Side-chain changes in a nanobody directed at a TfoX domain protein

The target was the TfoX N-terminal domain-containing protein of Subtercola boreus: MPTTEELFEALAAELLAQGAERSQMMGRPMFAVNGRMFACLSNDRLGVRLGAGTPELADALAVPGATLFSPGASKNGGGHRVWRDWASLPASAADAWPDVAGAALRHRLA

The starting binder was a nanobody of 113 residues: DVQLQASGGGSVQAGGSLRLSCVASQNISTFLLMGWYRQVPGSQRERVALILRVLPFYAGSVEGRFTISRDNAKNSIYLQMNNLKPEDSAVYYCRASSFRSYWGQGTQVTVSS

The predicted pose of the binder on its target:
């Protein structure tokens, strides 16, 4: 298995090619378009903004190991506060990362 | 709008080999992720072998026996399956993704003991 960082960097190269920008939030690598965040790597998980109540968010949360995103969570514990418009996917589901990142980019450009 | 055609399945005795092919309707170099999944009736599809960019990776149960490869000139990816076991019996599906997944039709692999 590629490492979580290898998976994220492969994803990042394609996001950049499609007009996303690298940024950081609280030390976490992230992507934005027009200054608006939509994807990040946090605690060896992919965080993606899909919008509250959207079918895309529901689909992402159905992926095994997915949860709502928690920006304050550590590697050893679950988060205490969640962002209801973001999903968090584990590295074990990394084959789903391209599709959910694509959905997040499309949601942000809409 | 992207079409994937999987072929090469069949019946083989345990210890045998098969080579699956998946032909894409567009240039495969444009996909971030390509690979093979398999499904036994009543179970979820499971990962078998993927190429992320140029990095191949395999399910532990097939590592050392299966090899994924691609031929850009033929717009194809392949799965060489050696030392096949009865537990490898499944419908095999190819996938390609560049922020949206496309799936081929399945091809049945049956390995008899």
């Amino acid at each position: 298995m590629p490492t979580t960082e290898e998976l994220f960097e492969a994803l990042a190269a394609e996001l950049l090619a499609q007009g996303a920008e690298r940024s950081q939030m609280m030390g976490r690598p992230m992507f934005a378009v027009n200054g608006r965040m939509f994807a990040c790597l946090s605690n060896d998980r992919l965080g993606v903004r899909l919008g509250a109540g959207t079918p895309e968010l529901a689909d992402a949360l159905a992926v095994p190991g997915a949860t709502l995103f928690s920006p304050g969570a550590s590697k050893n514990g679950g988060g205490h506060r969640v962002w209801r418009d973001w999903a968090s996917l584990p590295a074990s589901a990394a084959d789903a990362w391209p599709d959910v990142a694509g959905a997040a980019l499309r949601h942000r450009l809409a | 709008d992207v079409q994937l055609q999987a072929s090469g399945g069949g019946s083989v005795q345990a210890g045998g080999s098969l080579r699956l092919s998946c032909v894409a309707s567009q240039n495969i170099s444009t996909f971030l992720l390509m690979g093979w999944y398999r499904q036994v009736p009543g179970s979820q599809r499971e990962r078998v072998a993927l190429i992320l960019r140029v990095l191949p990776f395999y399910a532990g149960s097939v590592e050392g026996r299966f090899t994924i490869s691609r031929d850009n000139a033929k717009n194809s990816i392949y799965l060489q399956m050696n030392n096949l076991k009865p537990e490898d019996s499944a419908v095999y599906y190819c996938r390609a993704s560049s922020f949206r997944s496309y799936w081929g039709q399945g091809t049945q692999v049956t390995v008899s003991s």

The site was largely helical, with a nonpolar patch (target L7, A10, L11, L15 and P98) accompanied by the acidic E14, D95 and D99. Binder L32, L52 and F99 covered the patch, while binder R53 and R95 formed salt bridges. Residues are numbered sequentially along each chain, not by an antibody scheme. All structures and binding effects described here, however plausible, were computed rather than measured. Each round modified the incumbent, the best design up to that point.

Round 1 combined L55I and F57L in CDR2 with S97R in CDR3. L55 had grazed target E6, F57 had rested on target M1 and P2, and S97 had hydrogen-bonded to target D99. The variant's predicted affinity was far lower than the incumbent's. It could not be placed reliably, leaving the cause unclear.

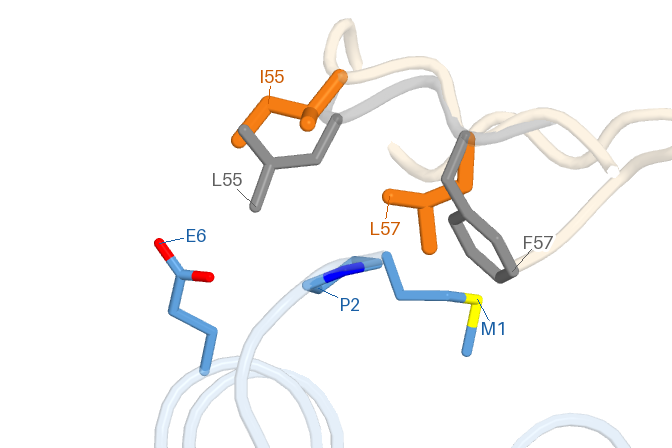
F57L and L55I are overlaid on the earlier pose near target M1, P2 and E6, with old side chains gray, new ones orange and target residues blue. Here and below, any dashes link polar atoms that lie close in one sampled model; the text follows the consensus of the predictions, so the two can differ.

Round 2 paired L33V in CDR1 with F99G in CDR3. L33 had lain against target D95, and F99 across target L11, E14, L15, Q18 and P98. This binder was predicted to underperform the incumbent by a wide margin. No dependable complex emerged, perhaps because glycine left that broad surface uncovered.

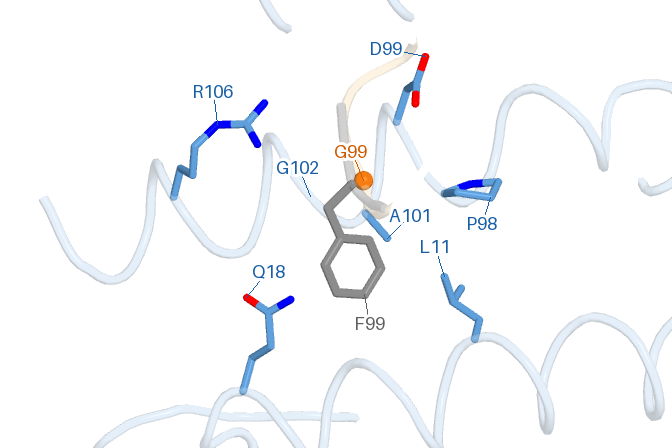
F99G is overlaid on the earlier pose beside target L11, Q18 and P98.

Round 3 introduced F57Y, next to target M1 and P2, and R100G, replacing an arginine close to the like-charged target R106. The modelled interaction was undermined. The binding mode was uncertain, but removing a repulsion evidently did not guarantee a gain.

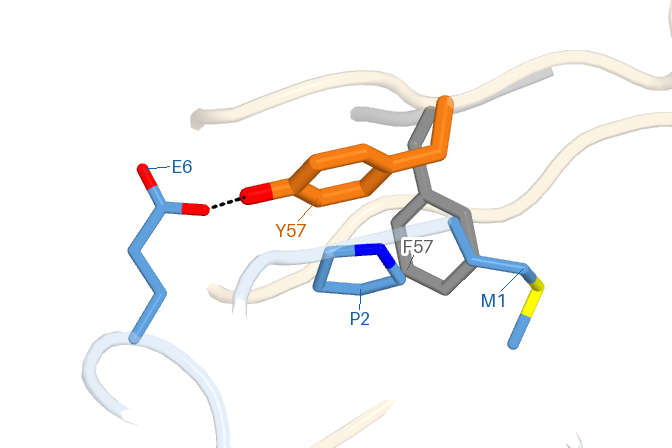
F57Y is shown with target M1, P2 and E6.

Round 4 made L33Y and R100L, where the old residues had neighbored target D95 and R106, respectively. Together they appeared to disfavor predicted binding strongly. No trustworthy arrangement was found, so crowding by the tyrosine remained a conjecture.

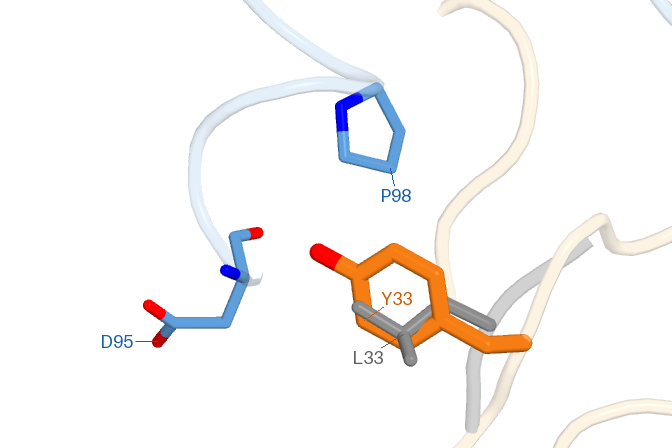
L33Y is overlaid on the earlier pose near target D95 and P98.

Round 5 brought L32W, L52Y and F99L. L32 had touched target A10, L11 and P98, L52 target L7 and A10, and F99 the surface around target L15. The variant roughly tied with the incumbent on predicted affinity and was not retained. W32 kept the same partners and Y52 met target P2, L7 and A94, while L99 lost target L11, P98 and A101. The larger rings may have offset the smaller leucine.

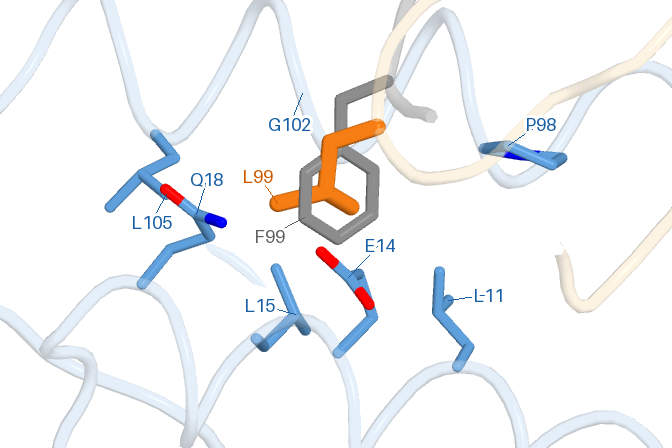
F99L is shown among target L11, E14, L15 and Q18.

Round 6 tested L52F, at the contact with target L7 and A10, and R100V, near target R106. The computed effect on binding was favorable, and the variant became the incumbent. F52 additionally reached target A94 and P98, while V100 only brushed target D99 and R106. Fuller nonpolar packing and relief of repulsion could both have contributed.

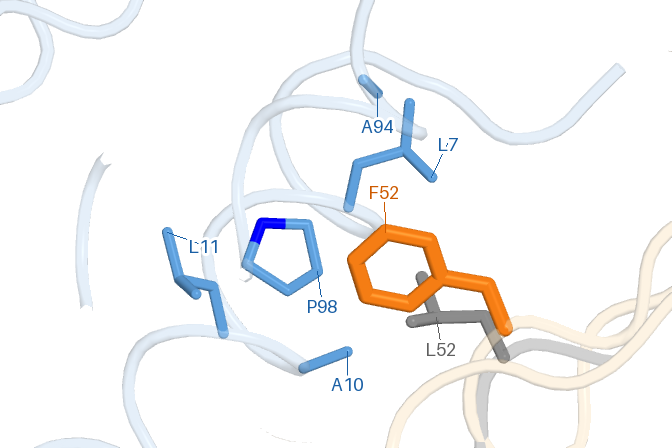
L52F is shown with target L7, A10, A94 and P98.

Round 7 joined L32I to S97R. L32 had contacted target A10, L11, E14 and P98, and S97 had bonded to target D99. Predicted affinity was much lower than the incumbent's, with no credible placement. Both variants carrying S97R had fared badly, suggesting little room for arginine despite the nearby acid.

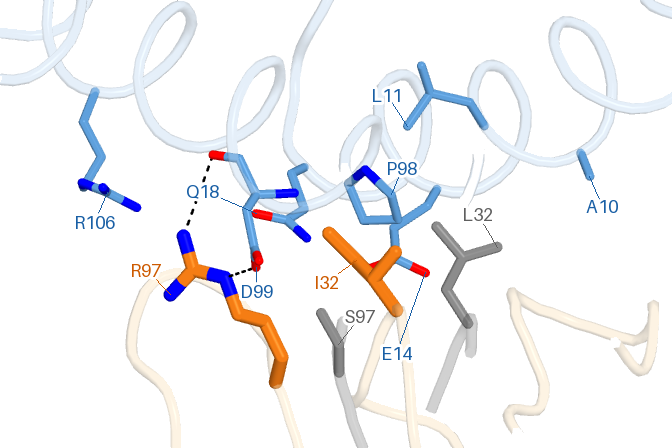
L32I and S97R are shown with target A10, L11, P98 and D99.

Round 8 comprised L32V, F57I and F99E, whose predecessors had lain on target L11, P2 and L15, among other residues. In the prediction, this binder fell far short of the incumbent. Its position was unresolved, although a glutamate would plausibly be unwelcome between nonpolar side chains and target E14.

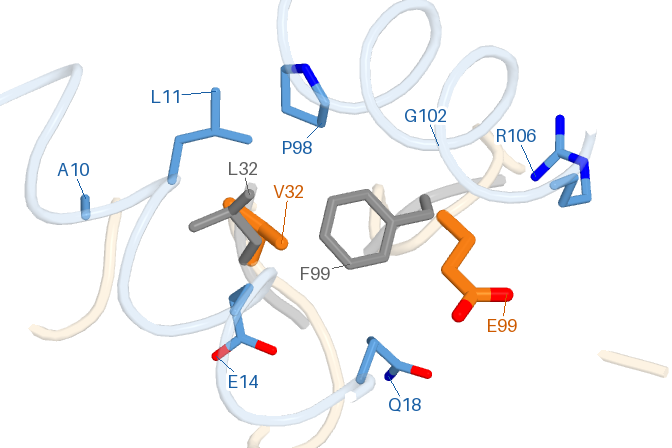
F99E and L32V are overlaid on the earlier pose near target L11, E14 and P98.

Round 9 made F52W, R95S and S98A. F52 had covered the patch around target L7, and S98 had skimmed target E14 and P98. R95 had bonded to the backbone of target D95 and formed a salt bridge with target D99. The modelled interaction was severely undermined. No reliable complex resulted, possibly because serine could not reach the arginine's partners.

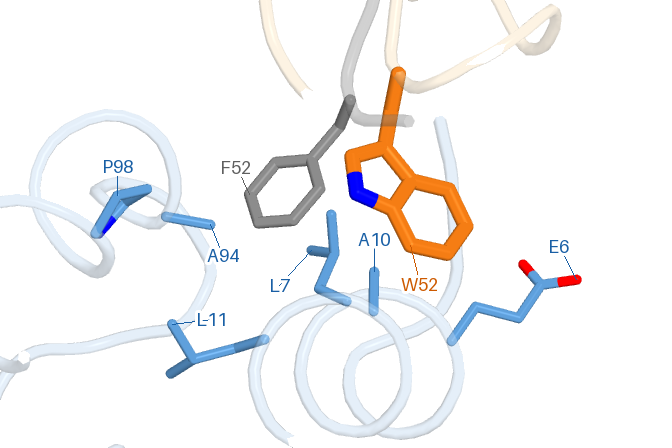
F52W is overlaid on the earlier pose beside target L7, A10 and A94.

Round 10 altered two neighbors, S98M and F99Y. S98 had scarcely met target E14, whereas F99 had packed broadly and bonded through its backbone to target R106. The pair appeared to disfavor predicted binding. M98 settled against target E14, but Y99 lost target E14, P98 and the R106 bond, as though the added hydroxyl had displaced the ring.

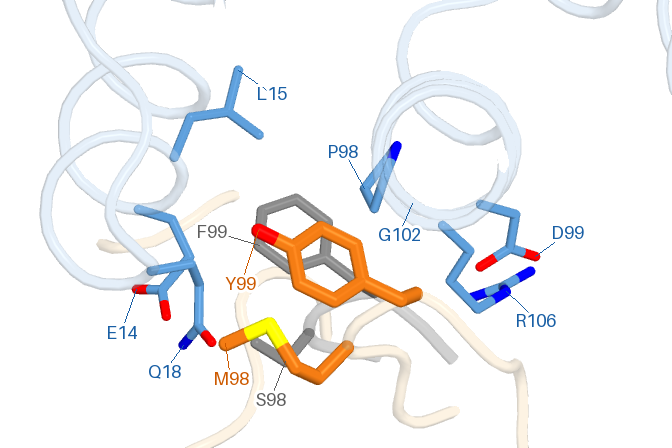
F99Y and S98M are shown with target E14, L15, Q18 and R106.

Round 11 coupled F57Y, beside target M1 and P2, with R95N, at the link to target D95 and D99. The variant lost heavily on predicted affinity. Its geometry was uncertain, but the result again fitted a need for a long, positive side chain at binder position 95.

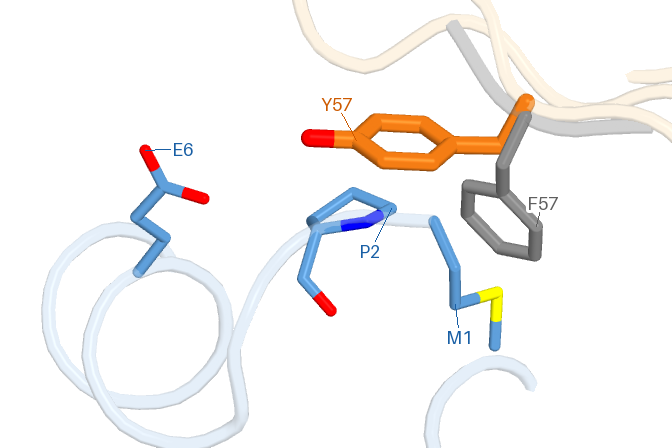
F57Y is overlaid on the earlier pose near target M1, P2 and E6.

Round 12 applied L32Y, F57A and R95Y to residues that had engaged the target's nonpolar patch, N-terminus and aspartates, respectively. The computed effect on binding was highly detrimental. There were no dependable contacts to inspect, although loss of R95 was once more a plausible contributor.

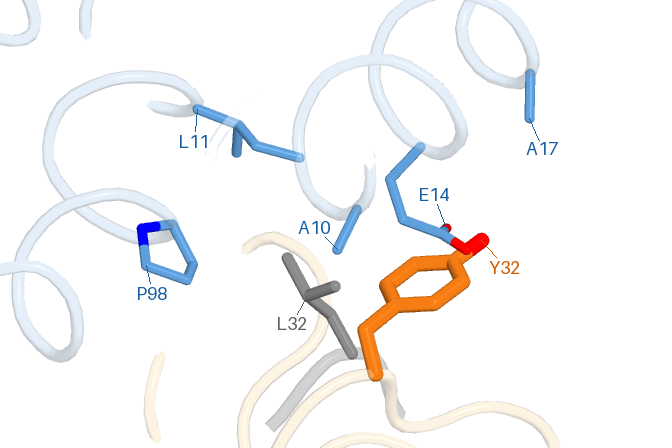
L32Y is overlaid on the earlier pose beside target A10, L11 and E14.

Round 13 introduced L50F and S98L. L50 had rested on target D95, and S98 had only grazed target E14 and P98. Predicted affinity was higher, and this variant became the incumbent. F50 stayed on target D95, L98 packed against target E14, and binder F52 gained target L11. The bulkier side chains probably filled the interface better, though neither was tested alone.

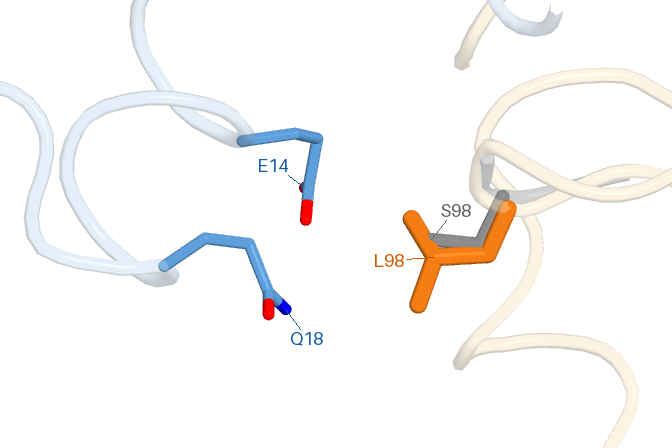
S98L is shown with target E14 and Q18.

Round 14 combined R53G, F57D and L98Y. R53 had touched target A10 and formed a salt bridge with target E14, F57 had covered target M1, P2 and L7, and L98 had lain on target E14. This binder was predicted to outperform the incumbent and replaced it. G53 made no lasting contact, D57 kept target M1 and P2, and Y98 both packed against and hydrogen-bonded to target E14 and Q18. A ring with a polar tip may have suited this edge well enough to offset the lost salt bridge.

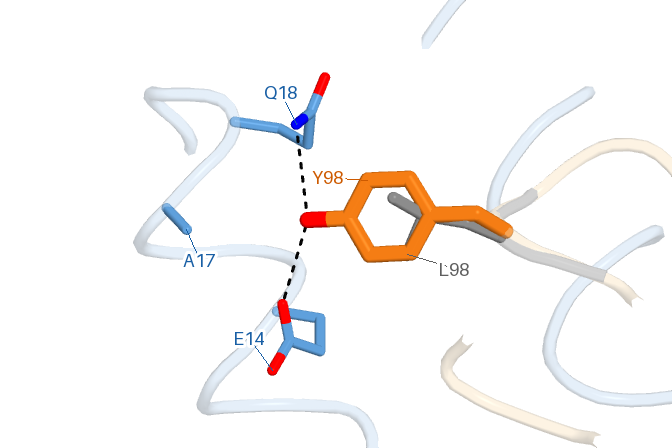
L98Y is shown with target E14, A17 and Q18.

Round 15 made L33R, L55I and Y98W. L33 had touched target D95, L55 target P2 and E6, and Y98 target E14 and Q18. The modelled interaction was greatly weakened. No convincing placement was obtained, so the missing tyrosine hydroxyl was only one possible cause.

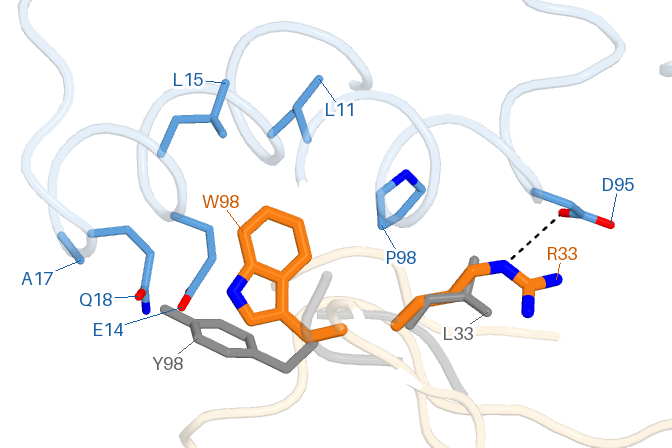
Y98W and L33R are shown with target E14, Q18 and D95.

Round 16 tested S97V and Y98R, replacing hydrogen-bond partners of target D99 and of target E14 and Q18. Jointly they appeared to disfavor predicted binding. V97 lay against target P98 and R98 formed a salt bridge with target E14, while binder F99 lost target L11 and P98. The new charge pair apparently did not repay the lost hydrogen bonds and packing.

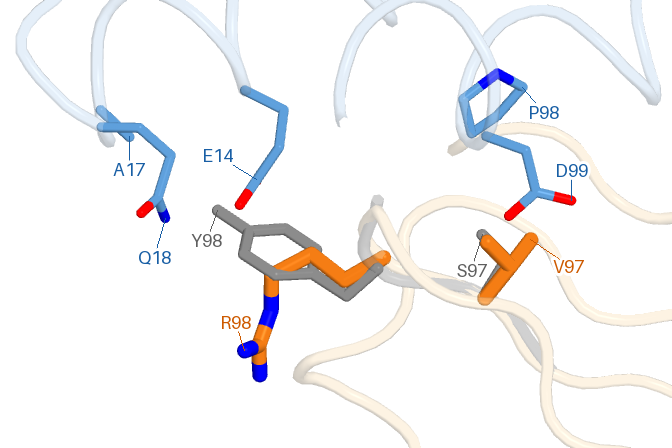
Y98R and S97V are shown with target E14, Q18, P98 and D99.

Round 17 paired L55T, at the contact with target P2 and E6, with Y98D, facing target E14 and Q18. The variant lost decisively on predicted affinity. T55 kept only target P2, D98 hardly reached the tyrosine's partners, and binder R95 lost a salt bridge to target D95. Shorter side chains and repulsion from target E14 were likely causes.

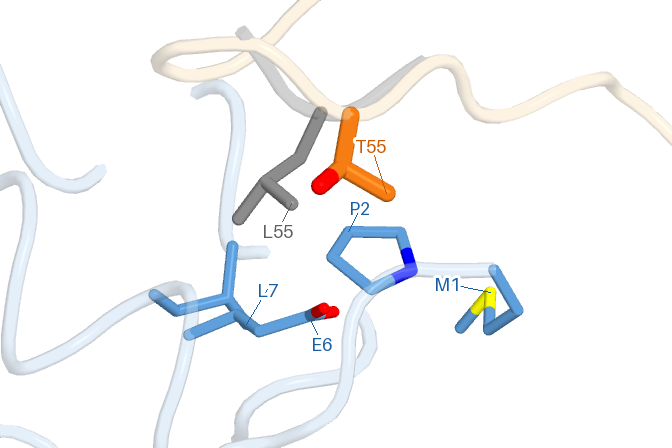
L55T is shown with target P2 and E6.

The best design was therefore that of round 14, carrying L50F, L52F, R53G, F57D, S98Y and R100V. Its interface was modelled with confidence, and it was predicted to bind far better than the start.

Its sequence was: DVQLQASGGGSVQAGGSLRLSCVASQNISTFLLMGWYRQVPGSQRERVAFIFGVLPDYAGSVEGRFTISRDNAKNSIYLQMNNLKPEDSAVYYCRASYFVSYWGQGTQVTVSS

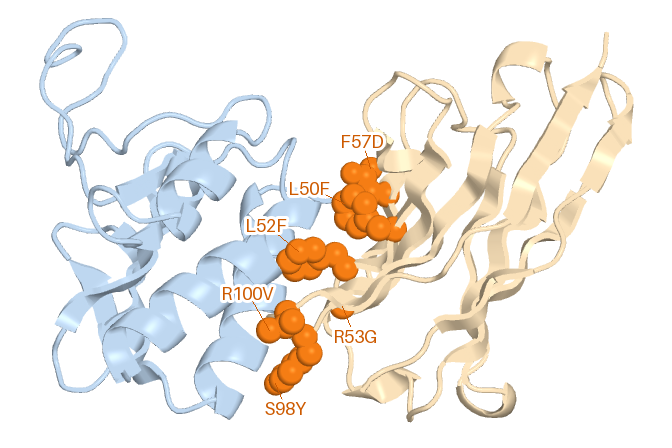
The whole final complex is shown with the target pale blue, the binder pale orange and side chains differing from the start as orange spheres.

Overall, the predictions favored nonpolar side chains over the target's nonpolar patch, namely binder L32, F52 and F99, with L55 against target P2 and E6. Around target D95 and D99 they favored binder R95 for charge pairing, the hydroxyls of Y37, S97 and S101 for hydrogen bonds, and L33 and F50 for packing. Target E14 and Q18 were best served by tyrosine at binder position 98, whereas the binder's arginine at 53 and ring at 57 could be given up. The predictions disfavored variants that replaced binder R95, S97, L33 or L55, put a charge at 98, or placed glycine, glutamate or tyrosine at 99. Because changes always came in groups, each of these preferences remained an inference.